Scientist: How does a small helical protein cover a site where greasy methionine and leucine side chains lie among glutamines, charged groups and exposed backbone? Burying the former is favorable, but polar groups that lose their water need new partners. Here the site belongs to a putative 4-hydroxy-4-methyl-2-oxoglutarate aldolase.

The target sequence is: MSNSEIRHLDITDLERIQRFRTAGYGGSVSDALANLGVRDTIFAARFAALRQGMQLIGRAVPIKLHSMVERTLTPQEQEAQRAKWQEEGGHPQKRMMDTVAAAEDGTILCFDCGGDMQPAHFGEMSCQLAYAQGCRGMLLAGNCRDTQYVLKMPDFPIFSFGTRPNAFGGWGITEVNKPIYLPGHLTHYVRVMPGDFIFGDNDGVQLIPKDLVDEVLLRVEQTFEKENEEREKLAAGMTVDEVYRLYGVL

The starting minibinder, 64 residues long, is: HDLEYEELSPEQKATVEEVRRLLEAGEFDEVMAILRQADREFLRFLMNYFGDPLYEAYGEWQNR

Predicted complex (target, then binder):
């Protein structure tokens, strides 16, 4: 497949999200990717929508968490930690939020939590802070909490491994906007690069490589228009055989 | 839109000074209560204006 065949759009990510929301569904995204030679970017079925019917759509910002042995730091150790954060560009959670703020609105925070399923990693306040900076959802290989309040947020879908009520005291953000590896369906892992695109619905979550996002969008929209025409013909009394002859698919 | 300090209402400027005072006093529960009441645009301003001290307070509040 030649790069001269891949189309690119001069639109915003919020426009991409809205167009995917209108025209897209898991099957059409998967078909478009397969026709482009990409079959291995489906995430594990364990990633479940916080509520059925949610769509998780947007530009990936990958984050790595590590479980750590928490201990009480001396004043000197606290001061050294603050100095280290200054050298790194700020507190790790601030650096994550700065990355979200610097991107276009429509990011999806994608979390590798190192396999730790003991606590909830994020609750409502974390979601509100991320939303304020332009984030529009999370793909969380870990646990969420405060879900009754998160579900009231406008436009903040979450797909996660689970929920837990207890807080987390022994983890840290160690990598911000660097490649991560999340559990996959057809492979052990799906690599998430900064700027890749996430599409999730009731059928599962998929990654669209950043260079293919607009081509997939255009193919999904073509499928949407064609299928609407087919549905109109069937509703008007045309037989399935007649529709198939005209459109070549169902 | 990102707010600038000069665009804040008198009430919002008073809130900024209250947050500064509470952060300096280590009153993190009260800081978080203010953050819950801020609308999206003002919350974004506070996060950027205070930076690391606000995130440190959030981290300590989260783990209390």
């Amino acid at each position: 497949m030649s790069n001269s065949e891949i189309r690119h759009l001069d639109i915003t990510d919020l426009e991409r999200i809205q167009r995917f929301r209108t025209a897209g569904y898991g099957g059409s995204v998967s078909d478009a990717l397969a026709n482009l030679g990409v079959r291995d970017t489906i995430f594990a079925a364990r990633f479940a929508a916080l509520r059925q019917g949610m769509q998780l759509i947007g530009r990936a910002v990958p984050i790595k968490l590590h479980s750590m042995v928490e201990r009480t730091l001396t004043p000197q150790e606290q001061e050294a930690q603050r100095a280290k954060w200054q050298e790194e560009g700020g507190h790790p959670q601030k650096r994550m939020m700065d990355t979200v703020a610097a991107a276009e609105d429509g990011t999806i925070l994608c979390f590798d939590c190192g396999g730790d399923m003991q606590p909830a990693h994020f609750g409502e306040m974390s979601c509100q802070l991320a939303y304020a900076q332009g984030c529009r959802g999370m793909l969380l290989a870990g646990n969420c909490r405060d879900t009754q309040y998160v579900l009231k947020m406008p436009d903040f879908p979450i797909f996660s491994f689970g929920t837990r009520p207890n807080a987390f005291g022994g983890w840290g953000i160690t990598e911000v906007n660097k490649p991560i590896y999340l559990p996959g369906h057809l492979t052990h892992y799906v690599r998430v690069m900064p700027g890749d695109f996430i599409f999730g619905d009731n059928d599962g979550v998929q990654l669209i490589p950043k260079d293919l996002v607009d081509e997939v969008l255009l193919r999904v929209e073509q499928t949407f228009e064609k299928e609407n025409e087919e549905r109109e013909k069937l509703a008007a009394g045309m037989t399935v055989d007649e529709v198939y002859r005209l459109y070549g698919v169902l | 839109h990102d707010l600038e300090y000069e665009e804040l209402s008198p009430e919002q400027k008073a809130t900024v000074e209250e947050v500064r005072r509470l952060l300096e006093a280590g009153e993190f529960d009260e800081v978080m209560a203010i953050l819950r009441q801020a609308d999206r645009e003002f919350l974004r301003f506070l996060m950027n204006y205070f930076g690391d001290p606000l995130y440190e307070a959030y981290g300590e509040w989260q783990n209390r």

Colleague: We can weigh that balance round by round, comparing each variant with the current lead. All structures and binding outcomes here are predictions, with no affinity measurements behind them. Residues numbered up to 64 are the binder's, and the higher numbers are the target's.

Scientist: The first round is Arg44→Phe, in the binder's third helix. The arginine hydrogen-bonds to the backbone of target Ala132 and Gln133. What happens?

Colleague: It is predicted to be damaging, and the starting design stays. The variant cannot be placed reliably on the target, so its contacts are unknown. A phenyl ring cannot donate those hydrogen bonds, which may be the reason.

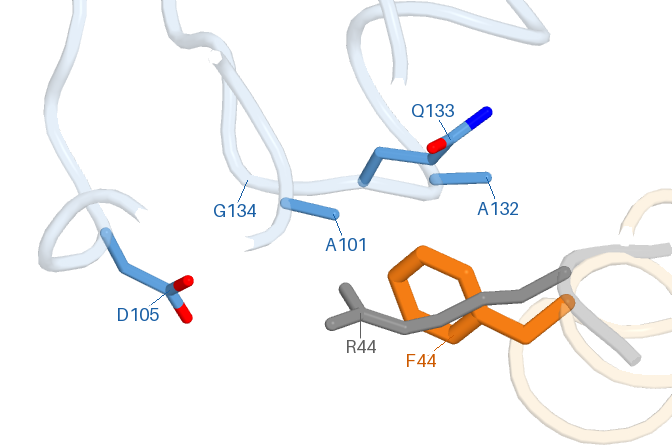
Binder Arg44→Phe is shown near target Ala132 and Gln133, with the old side chain gray, the new one orange and target residues blue. Dashes in these pictures mark polar contacts in a single prediction; the discussion ignores those that don't recur across predictions.

Scientist: What about Arg40→Tyr, one turn away? Arg40 forms a salt bridge with target Asp105 and rests against Tyr131 and Ala132, close to Arg136.

Colleague: The modelled interface improves, and this becomes the current lead. Tyr40 still meets Tyr131 and Ala132, and it hydrogen-bonds to Gln128. Elsewhere, binder Met47 reaches target Met97, and Trp61 reaches Met125. A neutral ring probably covers this surface while avoiding repulsion from Arg136, which could outweigh the lost salt bridge.

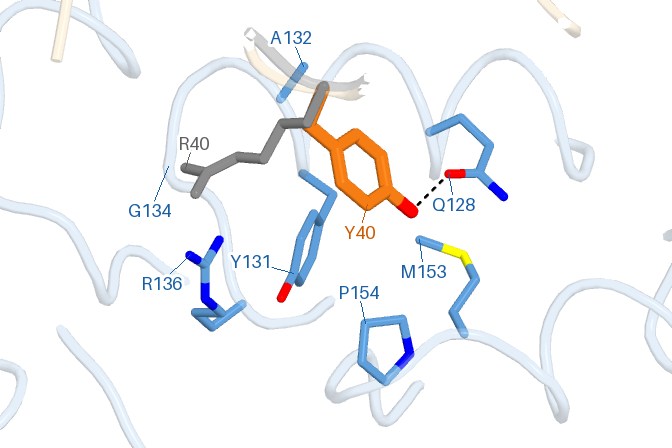
Binder Arg40→Tyr is shown with target Gln128, Tyr131, Ala132 and Arg136.

Scientist: Next is Tyr40→Arg/Gln62→Glu. Tyr40 has that bond to target Gln128, while Gln62, in the fourth helix, only grazes Gln93, His121, Ser126 and Ala167.

Colleague: The pair is predicted to impair binding and is dropped. Arg40 regains its salt bridge with Asp105, and Glu62 gains a salt bridge and a backbone hydrogen bond with Arg145. Those gains may not repay losing the ring and returning a positive charge beside Arg136, though this round cannot separate the replacements.

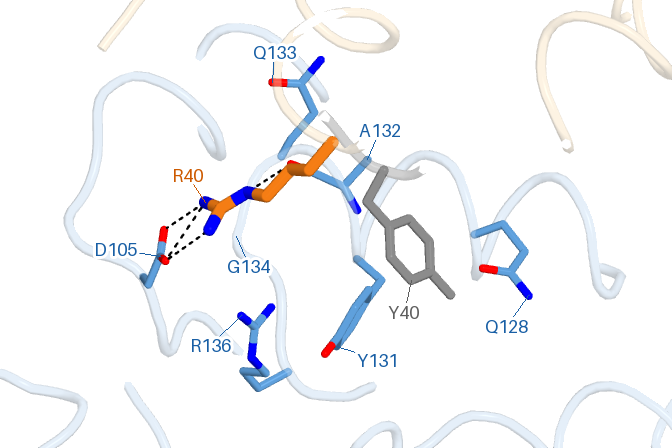
Binder Tyr40→Arg is shown with target Asp105, Gln128 and Arg136.

Scientist: And Tyr55→Phe? That fourth-helix ring lies against target His91, Gln93, Lys94 and Met97.

Colleague: It is expected to help, and Phe55 joins Tyr40 in the current lead. The ring keeps the same neighbors, while binder Asn63 gains contact with target Gly169. Shedding a hydroxyl with no evident partner might make burial easier, but the contacts offer little explanation.

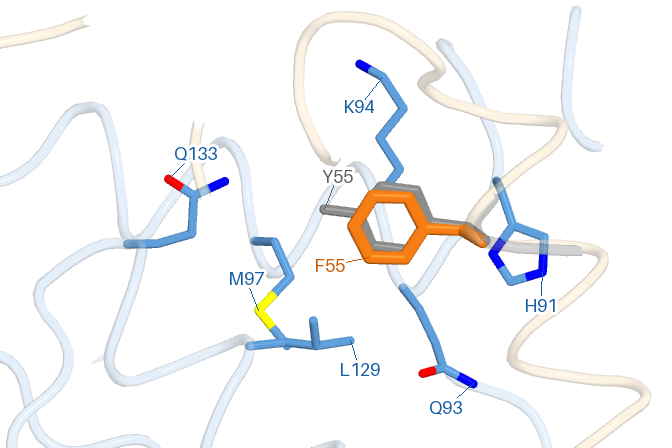
Binder Tyr55→Phe is shown among target His91, Gln93, Lys94 and Met97.

Scientist: Then comes Met47→Gln/Tyr58→Leu. Met47 touches target Met97, Leu129 and Gln133. Tyr58 touches Gln93, Met125 and Leu129 and hydrogen-bonds to Ser126.

Colleague: Together they are predicted to be advantageous, and both are carried forward. Gln47 hydrogen-bonds to Gln133 and the backbone of Leu129, while Leu58 nestles against Met125 and Leu129. Binder Met32 now meets Met125, Leu43 meets Gln128, and Gln62 trades a bond to Gln93 for one from its backbone to Arg145. Polar and nonpolar partners may be better matched, but neither replacement can take the credit alone.

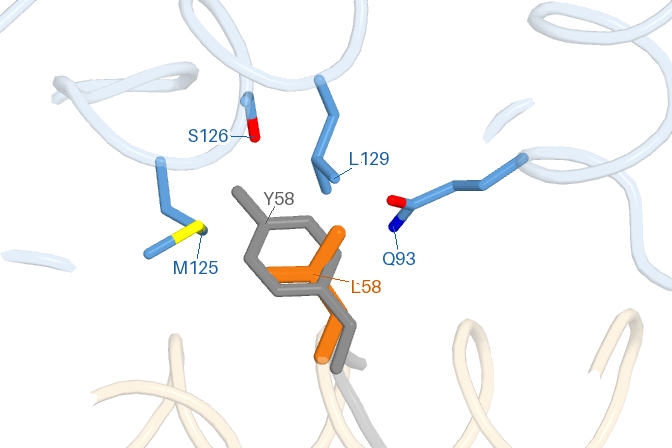
Binder Tyr58→Leu is shown with target Gln93, Met125, Ser126 and Leu129.

Scientist: How does Tyr40→Arg fare by itself? The tyrosine now spans target Gln128, Tyr131, Ala132 and Pro154.

Colleague: The modelled interface deteriorates, so Tyr40 stays. Arginine pairs with Asp105 again, but gives up Gln128 and Pro154 and sits near Arg136. Binder Arg44 also fits less closely against Gln133. The salt bridge seems a poor exchange for the ring's coverage when a like charge is so near.

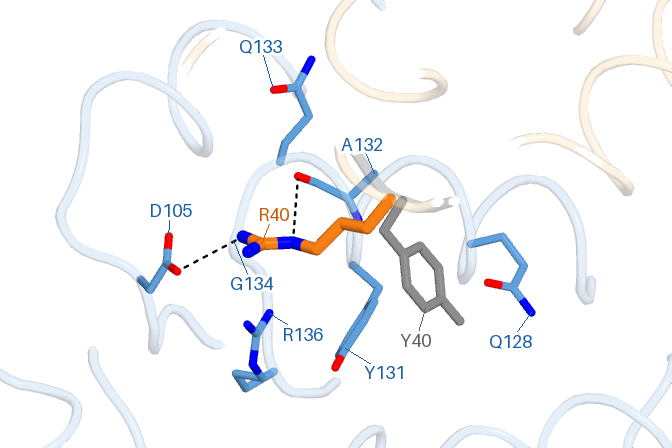
Binder Tyr40→Arg is shown beside target Asp105, Tyr131, Ala132 and Arg136.

Scientist: What of Gln37→Glu/Phe55→Tyr? Gln37, in the second helix, has no lasting target contact, and Phe55 lies against His91, Gln93, Lys94 and Met97.

Colleague: This is predicted to be tolerated, with no clear gain, and the current lead stands. Glu37 likewise finds no steady partner, and Tyr55 keeps the ring's contacts. Hydrogen bonds from Arg44 and Gln47 to target Gln133 disappear, as does one from Asn63 to Gly169, apparently at little net cost.

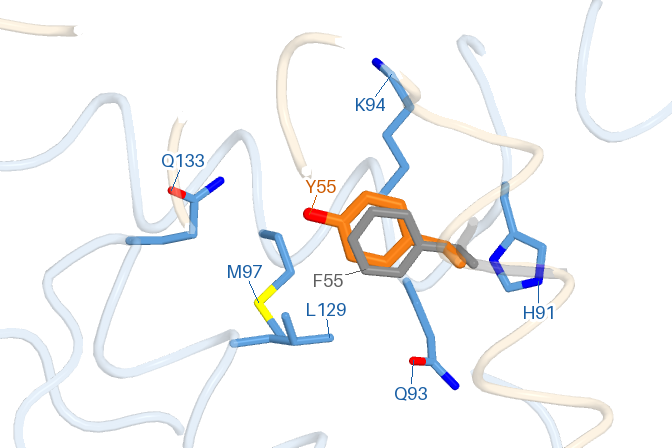
Binder Phe55→Tyr is shown with target His91, Lys94, Met97 and Gln133.

Scientist: Consider Arg44→Gln/Leu58→Gln. Arg44 touches target Ala101 and hydrogen-bonds to Ala132 and Gln133, while Leu58 covers Met125 and Leu129.

Colleague: That is expected to hurt, and neither is kept. Gln44 still bonds to Gln133 but loses the backbone bonds. Gln58 retains only Met125, from which binder Met32 and Trp61 withdraw, and Gln62 loses its bond to Ser126. Shorter reach at 44, a polar amide on a greasy patch at 58, or both could be responsible.

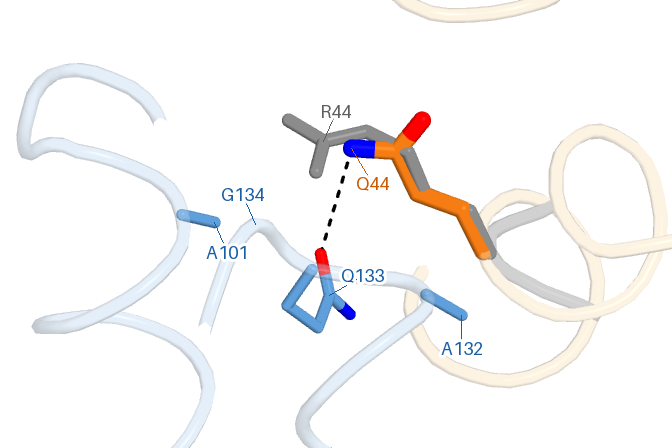
Binder Arg44→Gln is shown with target Ala101, Ala132 and Gln133.

Scientist: Binder Glu56 forms a salt bridge with target Arg82 and leans on Trp85. What does Glu56→Ala do?

Colleague: Predicted binding is about the same, so the current lead keeps Glu56. Alanine loses both partners and merely brushes His91, while Gln62 switches its bond from Arg145 to Gln93. The salt bridge may earn little more than it costs to strip water from its charges.

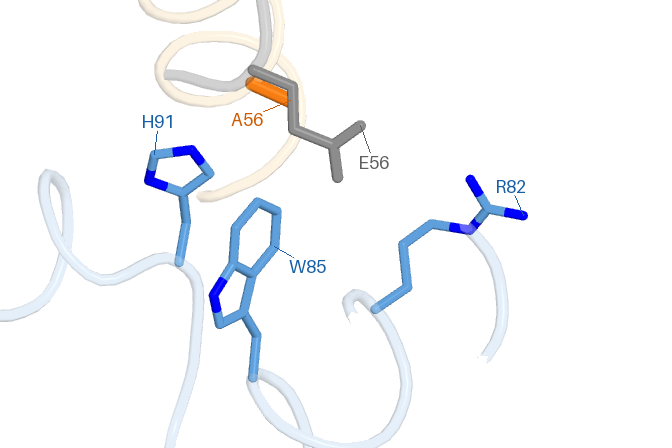
Binder Glu56→Ala is shown with target Arg82, Trp85 and His91.

Scientist: And Asp52→Gly/Phe55→Pro? Asp52 sits against target Gly90 and hydrogen-bonds to the backbone of His91, beside Phe55's patch of His91, Gln93, Lys94 and Met97.

Colleague: The pair is predicted to be severely damaging and is discarded. Gly52 hardly reaches Lys94, and Pro55 keeps only Gln93 and Lys94. Glu56 loses its close fit with Arg82 and Trp85, and Gln47 its bond to Gln133. Glycine is flexible and proline lacks the backbone hydrogen that a helix uses, so the fourth helix may be destabilized as well.

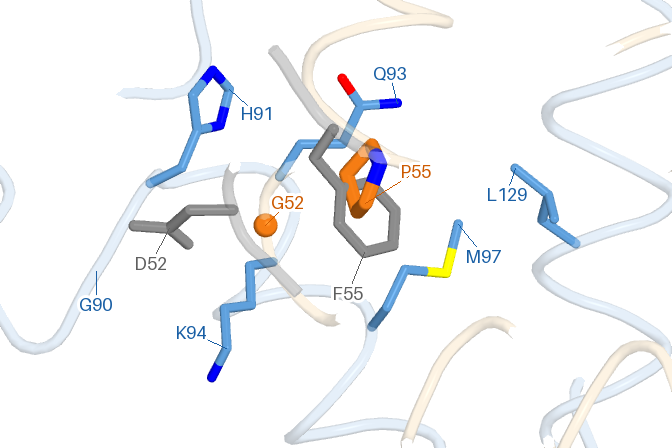
Binder Asp52→Gly/Phe55→Pro is shown with target Gly90, His91, Lys94 and Met97.

Scientist: Near the binder's C-terminus, Asn63 hydrogen-bonds to the backbone of target Gly169. How about Asn63→Ser?

Colleague: It is predicted to be tolerated, without displacing the current lead. Serine only skims Gly169, and Gln62 again swaps Arg145 for Gln93. Helix ends often fray, which could make Asn63's bond worth little.

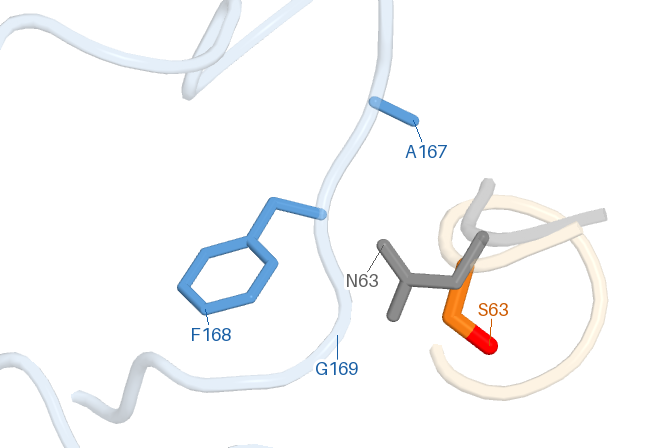
Binder Asn63→Ser is shown with target Ala167, Phe168 and Gly169.

Scientist: What does Phe55→Tyr do alone, where the ring meets target His91, Gln93, Lys94 and Met97?

Colleague: It is expected to make little difference, and Phe55 stays. Tyrosine keeps those neighbors, though Arg44 and Gln47 each lose a bond to Gln133. The opposite replacement is favorable in the earlier design, so any preference for phenylalanine seems small or dependent on its surroundings.

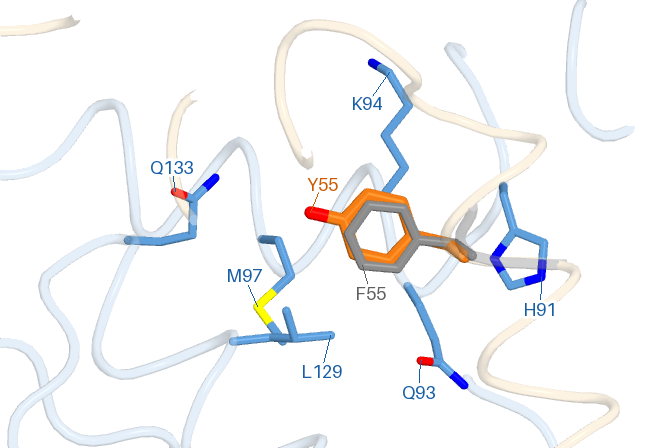
Binder Phe55→Tyr is shown among target His91, Gln93, Lys94 and Met97.

Scientist: Now take Gln62→Val. In the current lead, Gln62 hydrogen-bonds to target Ser126 and, through its backbone, to Arg145.

Colleague: This is predicted to impair binding, so glutamine is retained. Val62 makes neither bond and has only a glancing contact with Ala167, while Asn63 loses its bond to Gly169. Valine's short, branched side chain cannot hydrogen-bond and suits helices poorly, and either property could matter.

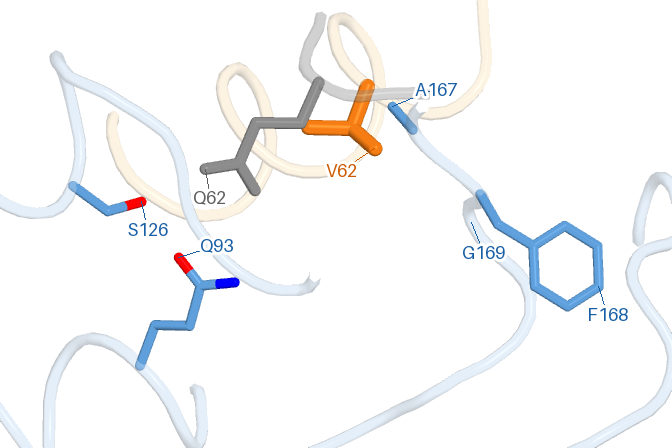
Binder Gln62→Val is shown with target Ser126, Ala167 and Gly169.

Scientist: In the second helix, binder Met32 rests against target Met125. What follows from Met32→Glu?

Colleague: The modelled interface deteriorates, and Met32 remains. Glutamate scarcely meets Met125, Leu58 and Trp61 lose that contact too, and Gln62 loses its bond to Ser126. A charge that prefers water probably unsettles the whole nonpolar cluster.

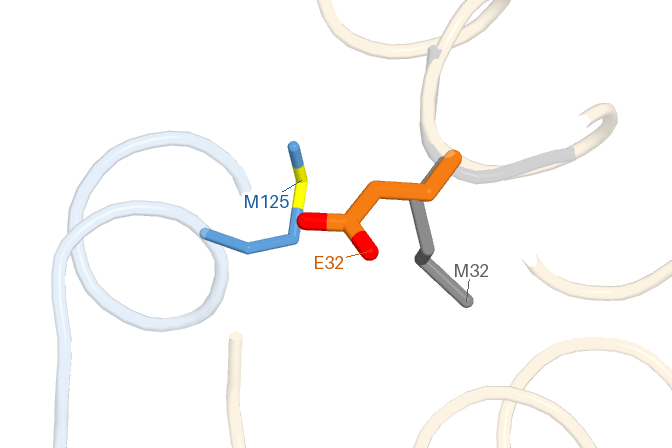
Binder Met32→Glu is shown beside target Met125.

Scientist: What about Tyr40→Gln? The tyrosine bonds to target Gln128 and also covers Tyr131, Ala132 and Pro154.

Colleague: It is expected to hurt and is not adopted. Gln40 touches only Tyr131, and Arg44 loses its close fit with Gln133. Since glutamine is neutral, avoiding repulsion from Arg136 appears insufficient. Tyrosine's breadth and hydrogen bond probably contribute in their own right.

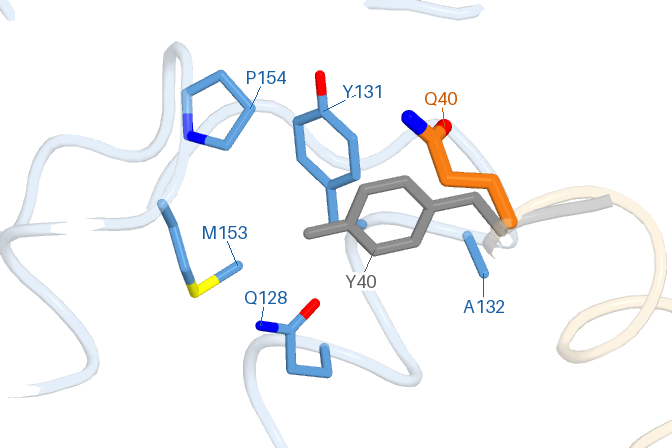
Binder Tyr40→Gln is shown with target Gln128, Tyr131, Ala132 and Pro154.

Scientist: And Phe55→Ile/Leu58→Gly? Phe55 meets target His91, Gln93, Lys94 and Met97, and Leu58 meets Met125 and Leu129.

Colleague: This is predicted to impair binding greatly, leaving the current lead in place. No dependable bound arrangement emerges, so there are no new contacts to interpret. Losing both the ring and the leucine plausibly removes much of the fourth helix's nonpolar face, and glycine may loosen the helix, but their shares are unknown.

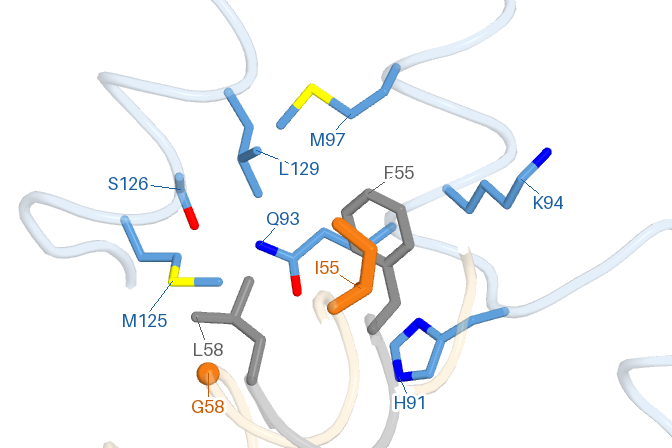
Binder Phe55→Ile/Leu58→Gly is shown with target His91, Met97, Met125 and Leu129.

Scientist: Which design comes out best overall?

Colleague: The one carrying Arg40→Tyr/Met47→Gln/Tyr55→Phe/Tyr58→Leu. It is predicted to be far better than the start, and its interface is modelled with confidence.

Its sequence is: HDLEYEELSPEQKATVEEVRRLLEAGEFDEVMAILRQADYEFLRFLQNYFGDPLFEALGEWQNR

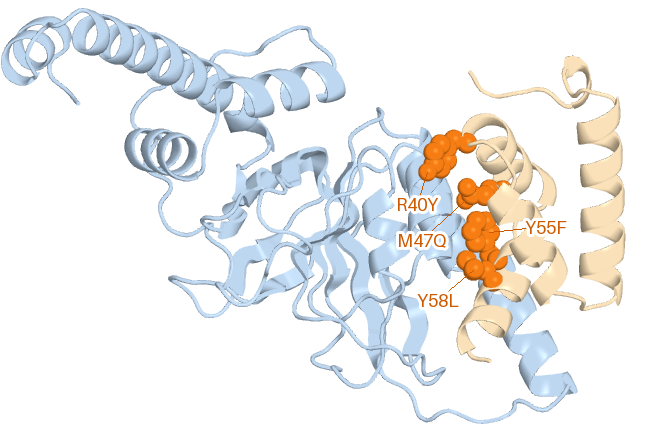
The whole final complex is shown with the target pale blue, the binder pale orange and the side chains that differ from the start as orange spheres.

Scientist: So what does this target want from a binder?

Colleague: The predictions favor nonpolar cover for target Met125 and Leu129, supplied by binder Met32 and Leu58 alongside Leu35, Leu43 and Trp61. They favor tyrosine at 40 against Gln128 and Tyr131, and an aromatic ring at 55, either phenylalanine or tyrosine, against His91 and Met97. Around these they favor long hydrogen-bonding side chains: Arg44 at the backbone of Ala132 and Gln133, Gln62 at Ser126, and perhaps Gln47, whose effect is never separated from Leu58's. Positions 56 and 63 appear forgiving.

They disfavor a negative charge at 32, arginine or glutamine at 40, phenylalanine at 44 and valine at 62. The largest predicted losses come from paired replacements that remove the ring at 55 while putting glycine or proline into the fourth helix.